Scientist: A methionine in a surface loop stands out at this site, with several binder side chains gathered around it. The target is a DUF985 domain-containing protein from Trichoplax, and its partner is a 90-residue minibinder.

Target sequence: MPLTADEIIQTLQLIPHQQGSFFKETFRDDGVIDTQKEGCQRSISSCVYILHTKERPMTRFLRLHTNAIHFFHCGSPLCILCIDENGKMEKHVLGNDIARGQRPQVLVKAGYWKAMYLEEGDYDYSFISETVAPGFDMRDMDSGTADVIQSQFPHLWEDIKQYCL

Starting binder: MSLESYLEMKRRAEENGATSQEMQMSQMAVLREMIEKLKKGEKISDDELEFYQEMLDEAKEQYGKENPHVGEQFEEIQERFDDVVERVRQ

The two are predicted to dock like this:
């Protein structure tokens, strides 16, 4: 029997993420580095589990000030929607079907807006990991509210408004 | 997620060492989900509304003093909560 979303949540003690998925931080480096970011010091790196489910199928737009690499584990594929600094939108599909253009590893560069959502597939969930370096800090995440996204990307608004906070 | 389910998850997460950031983000998640349910016409009791307002008050006091960026996010959530509650009471 394949794993269910509920089994993953209970076993790994995942909790709701404000942008819409479930998550759990699994690693935070004890080492710190000095940065030019607010508060100066950050952990060297961190890693989280992320689960999208039928009930929480979407991570709404956010912009990290750090590079983030996403790794597919199992379930249905996950769409990662990115907007670069020029307002160009790109879609990446995180998954294992390389022949169909999916990739099991996807980088989202620092400063890009991203949203993620569960694609229709054989499972009602998508289970991934995300690493960030320097380690995640809420000061390094901008929330993609409707007014922020509409103001910055009016040319995309009608296509992307469903992915805003 | 129901309020009771969230409270049970919160207790277990705290017992298992969830970080302050994890708890802040999960609390924001529950509040935003409740707001979206109310926008869609789901019913909510006065007792539940009072509890959510207390949750917002405590979060702003506890987390907002430590991190103004987090405080601003809870204030934004407060504004959305006020708007939807006013519409539900009509």
């Amino acid at each position: 029997m394949p794993l269910t979303a509920d089994e993953i949540i209970q076993t790994l003690q995942l909790i709701p993420h404000q942008q819409g998925s479930f998550f759990k931080e699994t690693f935070r480096d004890d080492g710190v580095i000095d940065t030019q970011k607010e508060g100066c010091q950050r952990s060297i790196s961190s890693c989280v589990y992320i689960l999208h489910t039928k009930e929480r199928p979407m991570t709404r737009f956010l912009r990290l000030h750090t590079n983030a690499i996403h790794f597919f584990h199992c379930g249905s594929p996950l769409c990662i929607l990115c907007i670069d600094e020029n307002g160009k939108m790109e879609k990446h599909v995180l998954g294992n079907d390389i022949a169909r253009g999916q990739r099991p590893q996807v980088l989202v560069k620092a400063g890009y807006w991203k949203a993620m959502y569960l694609e229709e597939g054989d499972y009602d969930y998508s289970f991934i990991s995300e690493t960030v370096a320097p380690g995640f800090d809420m000061r390094d995440m901008d929330s993609g509210t409707a007014d922020v996204i509409q103001s910055q990307f009016p040319h995309l608004w009608e296509d992307i408004k469903q992915y805003c906070l | 997620m129901s309020l009771e389910s969230y409270l049970e998850m919160k207790r277990r997460a705290e017992e298992n060492g969830a970080t302050s950031q994890e708890m802040q983000m999960s609390q924001m998640a529950v509040l935003r989900e409740m707001i979206e349910k109310l926008k869609k016409g789901e019913k909510i009791s006065d007792d539940e509304l009072e509890f959510y307002q207390e949750m917002l008050d405590e979060a702003k006091e506890q987390y907002g003093k430590e991190n103004p960026h987090v405080g601003e996010q809870f204030e934004e959530i407060q504004e959305r909560f006020d708007d939807v509650v006013e519409r539900v009471r009509q």

How do they meet?

Colleague: All structures and outcomes here are computed predictions, and real binding may differ. That methionine is target Met138, surrounded by binder Gln21, Gln24, Met25 and Met28 from helix 2 and Val70 from helix 4. Helix 2 also lies against target strand residues Ile15, Pro16 and His17. Each trial alters the best design so far, the parent sequence.

Scientist: Is complex formation favoured or disfavoured by Lys65→Gly/Val70→Leu?

Colleague: Disfavoured, in the prediction. Binder position 65, in helix 3, makes no lasting contact either way. Leu70 still rests against target Met138, but binder His69 loses its hydrogen bond to that residue's backbone. Leucine may shift the fit, or glycine may loosen its helix.

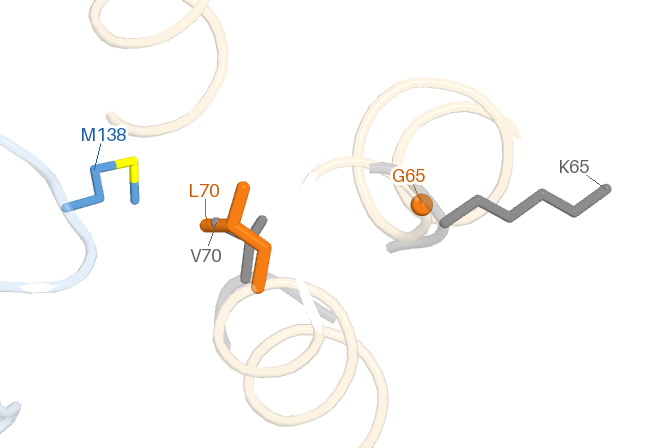
Lys65→Gly/Val70→Leu with target Met138, showing old side chains in gray, new ones in orange and target residues in blue. Only one of the repeated predictions is pictured each time, with dashes for its possible hydrogen bonds; the description keeps to bonds found in a majority of the models.

Scientist: Which is predicted to bind more tightly, Gln21→Leu/Ser26→His/Met28→Glu or the parent sequence?

Colleague: The parent sequence, by far. The variant cannot be placed reliably on the target. All three mutations fall in helix 2. Leucine cannot reproduce binder Gln21's hydrogen bond to the target Met138 backbone, histidine adds bulk beside target Ile15 and Pro16, and glutamate brings charge to where binder Met28 meets target Met138. Any of these could contribute.

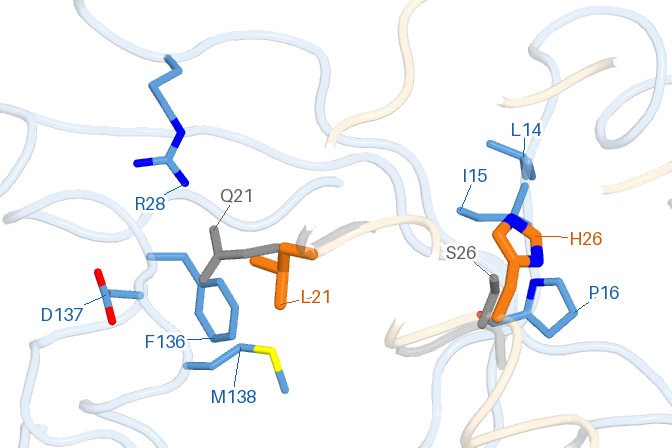
Gln21→Leu/Ser26→His, laid onto the earlier pose, with target Ile15, Pro16, Phe136 and Met138.

Scientist: Does Asn16→Leu/Ser26→Pro make a better or a worse binder?

Colleague: A far worse one is predicted, with no dependable bound arrangement. In helix 1, leucine lacks the amide with which binder Asn16 hydrogen-bonds to target Gln13. Proline may also distort helix 2 just where it meets target Ile15 and Pro16.

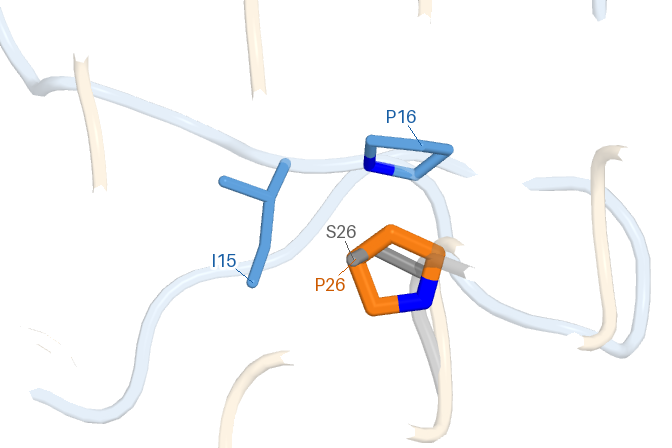
Ser26→Pro beside target Ile15 and Pro16.

Scientist: Does Arg32→Tyr/His69→Lys/Asp83→Ala favour or disfavour the complex?

Colleague: It is predicted to favour it, and the variant becomes the parent sequence. In helix 4, His69 bonds to the target Met138 backbone, whereas Lys69 bonds to the backbones of target Arg139 and Met141, lies along Arg139 and forms a salt bridge with target Asp142. A long, flexible cation plausibly suits this cluster of oxygens, though the trial does not isolate it. Binder Tyr32 keeps arginine's contact with target Leu165, and position 83 stays off the interface.

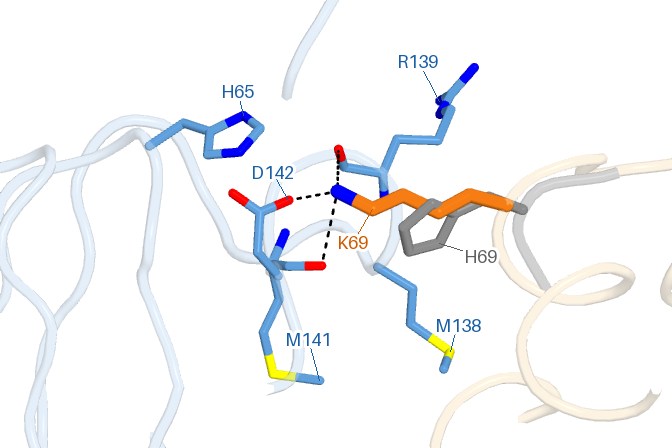
His69→Lys with target Met138, Arg139, Met141 and Asp142.

Scientist: Compare Lys39→Asn/Glu48→Gln/Gln73→His with the parent sequence: which binds more tightly?

Colleague: The parent sequence is expected to. Binder positions 39 and 48, in helices 2 and 3, have no stable target contact. In helix 4, His73 keeps glutamine's hydrogen bond to target Ser143, but nearby binder Lys69 loses its bond to the target Arg139 backbone, which may account for the drop.

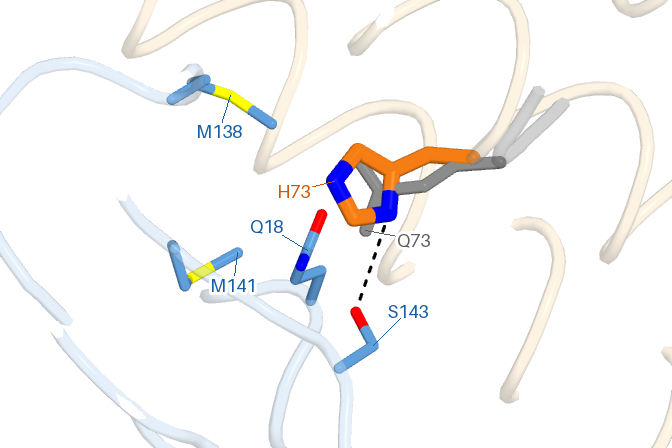
Gln73→His with target Gln18, Met138, Met141 and Ser143.

Scientist: Is the binder better or worse with Glu22→Trp/Ala29→Asn/Lys69→Leu?

Colleague: Far worse in the prediction, which finds no convincing placement. The mutations remove the charges behind binder Glu22's salt bridge to target Lys24 and binder Lys69's to target Asp142. Asparagine may also crowd the spot where binder Ala29 meets target Pro16 and His17.

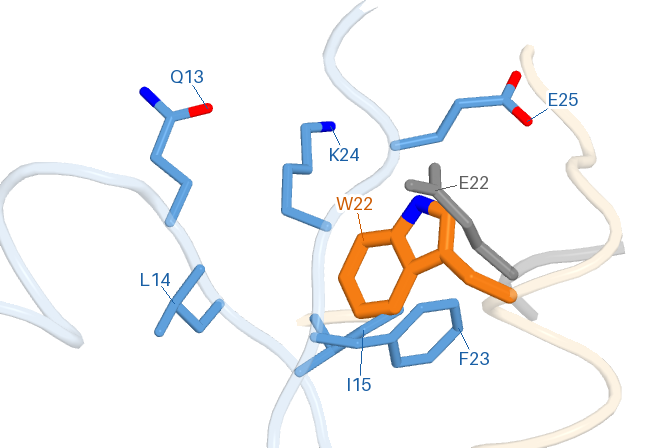
Glu22→Trp, laid onto the earlier pose, with target Ile15, Phe23, Lys24 and Glu25.

Scientist: Is complex formation favoured or disfavoured by Ser45→Thr/Gln73→His?

Colleague: Disfavoured, as modelled. Binder loop position 45 holds no contact before or after. His73 loses the hydrogen bond to target Ser143 and only grazes it and target Gln18 and Met141. The rigid ring may reach polar partners less readily than glutamine does.

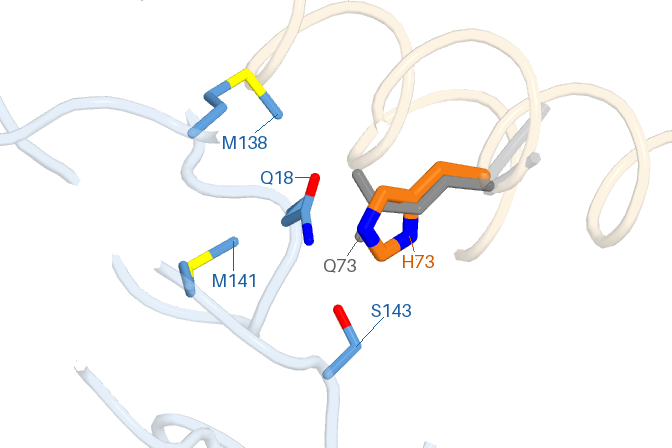
Gln73→His among target Gln18, Met141 and Ser143.

Scientist: Which binds more tightly, Ala29→Asp/Tyr32→Phe/Gln73→Val or the parent sequence?

Colleague: The parent sequence, by a wide predicted margin, and the variant's position is uncertain. Aspartate may bury a charge against target Pro16 and His17, and valine cannot hydrogen-bond to target Ser143. Phenylalanine retains a ring that could meet target Leu165, but its own effect is unknown.

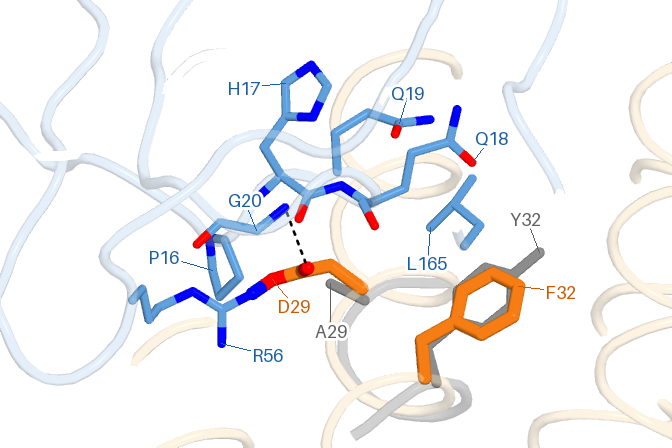
Ala29→Asp/Tyr32→Phe with target Pro16, His17 and Leu165.

Scientist: Does Lys10→Leu/Lys37→Arg give a better or a worse binder?

Colleague: A far better one is predicted, and both mutations join the parent sequence. Their own contacts hardly explain it: Leu10, in helix 1, has no lasting partner on the target, and Arg37, in helix 2, only brushes target Glu55. Elsewhere, binder Tyr6 now lies against target Pro16 and hydrogen-bonds to Glu55, which also bonds to the binder Met1 backbone, while binder Met9 leaves target Ile15. Helix 1 may be settling differently against the target.

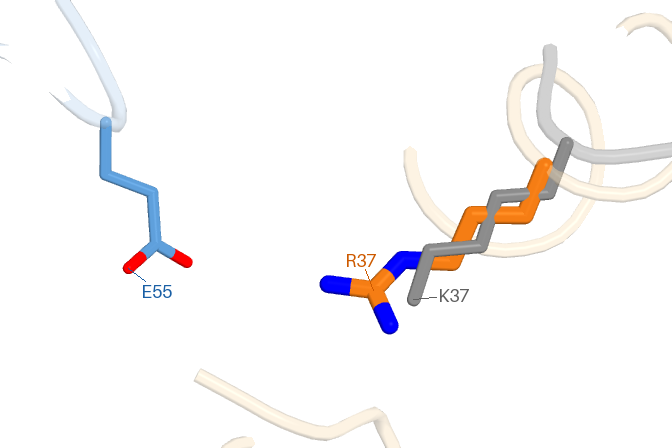
Lys37→Arg near target Glu55.

Scientist: Does Val70→Leu/Gln73→His favour or disfavour the complex?

Colleague: It strongly disfavours it in the prediction. Leu70 still touches target Met138, but His73 trades glutamine's hydrogen bond, made to target Gln18 in this parent sequence, for a glancing contact with target Ser143. Binder Tyr6 loses its bond to target Glu55, and binder Lys69 its packing against target Arg139. Two bulkier residues a turn apart may unseat helix 4.

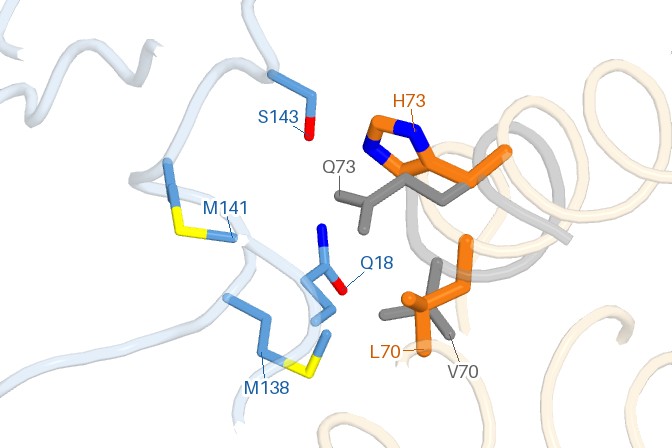
Val70→Leu/Gln73→His with target Gln18, Met138 and Ser143.

Scientist: Compare Tyr63→Phe/Gln73→His with the parent sequence: which holds the target more tightly?

Colleague: The parent sequence, as computed. Binder position 63, in helix 3, stays off the interface. His73 gives up target Gln18 but meets target Met138 and hydrogen-bonds to Ser143, so the contacts do not clearly explain the decline.

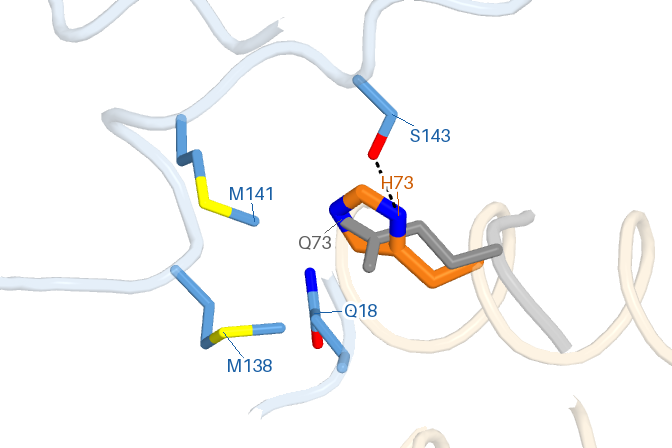
Gln73→His beside target Gln18, Met138 and Ser143.

Scientist: Would Tyr32→Val/Glu76→Asp make this binder better or worse?

Colleague: Worse, by prediction. Valine no longer reaches target Leu165, and aspartate, in helix 4, loses glutamate's faint touch on target Thr145. Binder Arg80's hydrogen bond to the Leu165 backbone goes too, as does the backbone bond between binder Met25 and target Gln18. Side-chain length seems useful at this edge.

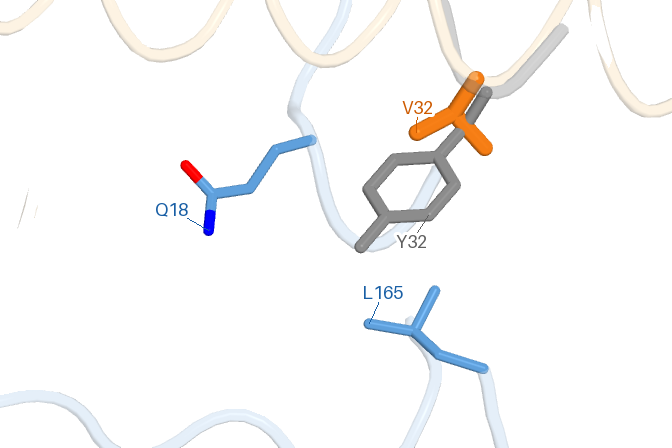
Tyr32→Val with target Gln18 and Leu165.

Scientist: Is complex formation favoured or disfavoured by Tyr6→His/Glu33→Ile?

Colleague: It is predicted to be disfavoured. His6 keeps target Pro16 but loses tyrosine's contact with target Arg56 and its hydrogen bond to Glu55. In helix 2, Ile33 removes a negative charge close to Glu55, yet replaces the salt bridge to Arg56 with simple packing. The lost polar pairings may outweigh the relief from repulsion.

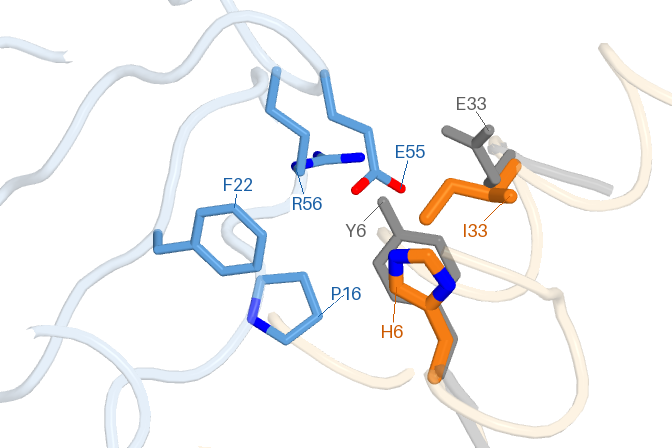
Tyr6→His/Glu33→Ile with target Pro16, Glu55 and Arg56.

Scientist: Which binds more tightly, Val70→Leu/Gln73→His/Phe81→Tyr or the parent sequence?

Colleague: The parent sequence is expected to, by a large margin. Binder position 81, in helix 4, makes no steady contact, and Leu70 stays on target Met138. His73 loses the bond to target Gln18 and merely skims Met141 and Ser143, while binder Ala29 parts from target His17. A new bond from binder Tyr6 to target Arg56 apparently does not compensate.

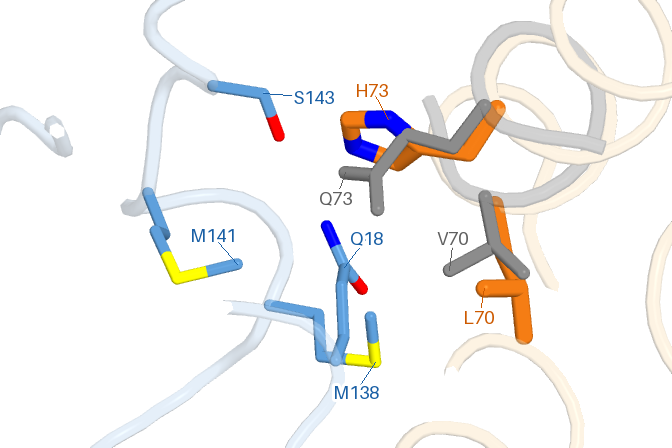
Val70→Leu/Gln73→His among target Gln18, Met138, Met141 and Ser143.

Scientist: Does Leu31→Ile/Val70→Leu/Gln73→His make a better or a worse binder?

Colleague: A much worse one, as modelled. Binder position 31, in helix 2, has no stable target contact. Leu70 remains against target Met138, and His73 only grazes target Gln18 and Ser143. Binder Met25 gains target Met141 but loses Phe136, binder Tyr6 swaps its bond from target Glu55 to Arg56, and binder Ala29 leaves target His17. The mutations at 70 and 73 cause a large drop without any third change, so they probably dominate here.

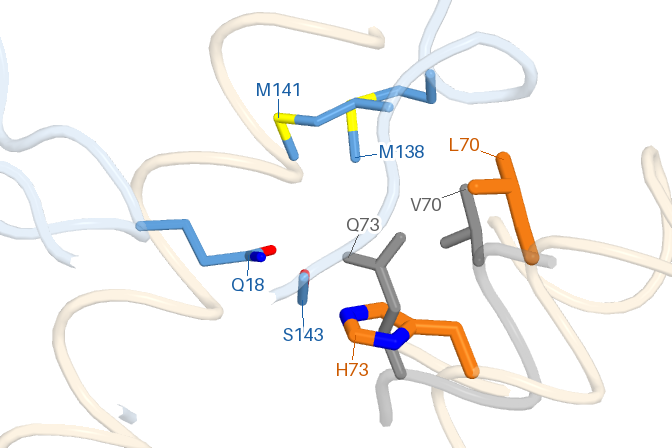
Val70→Leu/Gln73→His beside target Gln18, Met138 and Met141.

Scientist: Does Ser26→His/Lys69→Arg favour or disfavour the complex?

Colleague: It disfavours it in the prediction. His26 still lies against target Ile15 and Pro16 but lacks serine's hydrogen bond to the Pro16 backbone. Binder Gln21 and Met25 lose their bonds to the backbones of target Phe136 and Gln18, as though the ring props helix 2 away. Arg69 keeps target Arg139 and Asp142 and adds a salt bridge to target Glu38, but loses the Met141 backbone. Either mutation could be responsible.

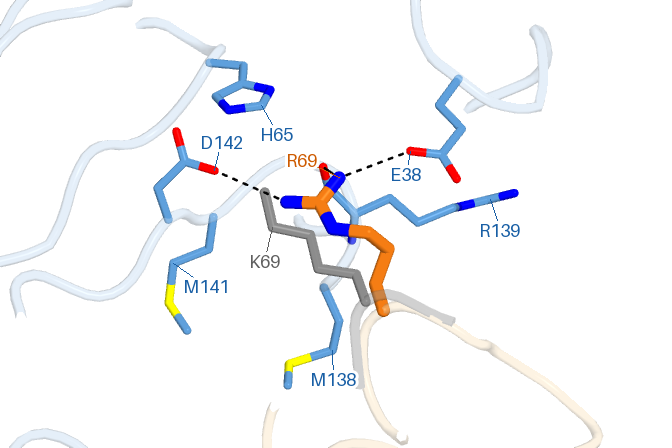
Lys69→Arg with target Glu38, Arg139, Met141 and Asp142.

Scientist: Which design comes out best overall?

Colleague: The one carrying Lys10→Leu/Arg32→Tyr/Lys37→Arg/His69→Lys/Asp83→Ala. It is predicted to bind far better than the starting binder, with a confidently modelled interface.

Final binder: MSLESYLEMLRRAEENGATSQEMQMSQMAVLYEMIERLKKGEKISDDELEFYQEMLDEAKEQYGKENPKVGEQFEEIQERFDAVVERVRQ

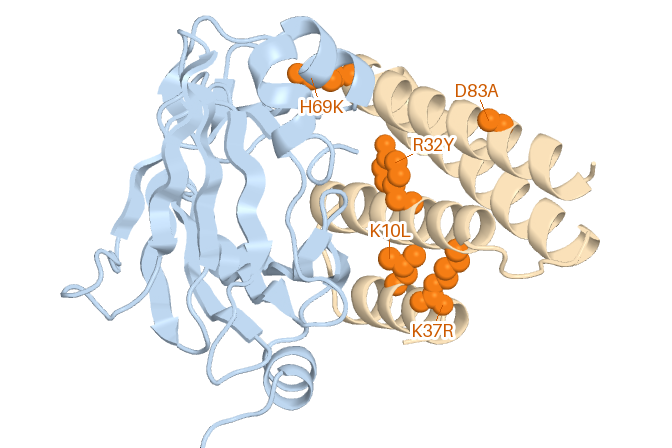
The whole final complex, with the target pale blue, the binder pale orange and side chains that differ from the start as orange spheres.

Scientist: What does this target want from a binder?

Colleague: The predictions favour a closely seated helix 2. Binder Gln21, Met25 and Met28, joined by Val70, enclose target Met138, while small residues at binder positions 26 and 29 fit against target Pro16. Around that core, they favour acids at binder positions 22 and 33 for target Lys24 and Arg56, lysine at 69 for target Asp142 and the nearby backbone, and glutamine at 73 for target Gln18 or Ser143. Tyrosines at binder positions 6 and 32 reach target Glu55 and Leu165, and binder Leu10 and Arg37 are favoured as a pair despite little direct contact.

The predictions argue against bulk or proline at binder position 26, larger polar residues at 29, removing the salt bridges, and combining Leu70 with His73. Every trial changes several residues, so each single-position preference remains an inference.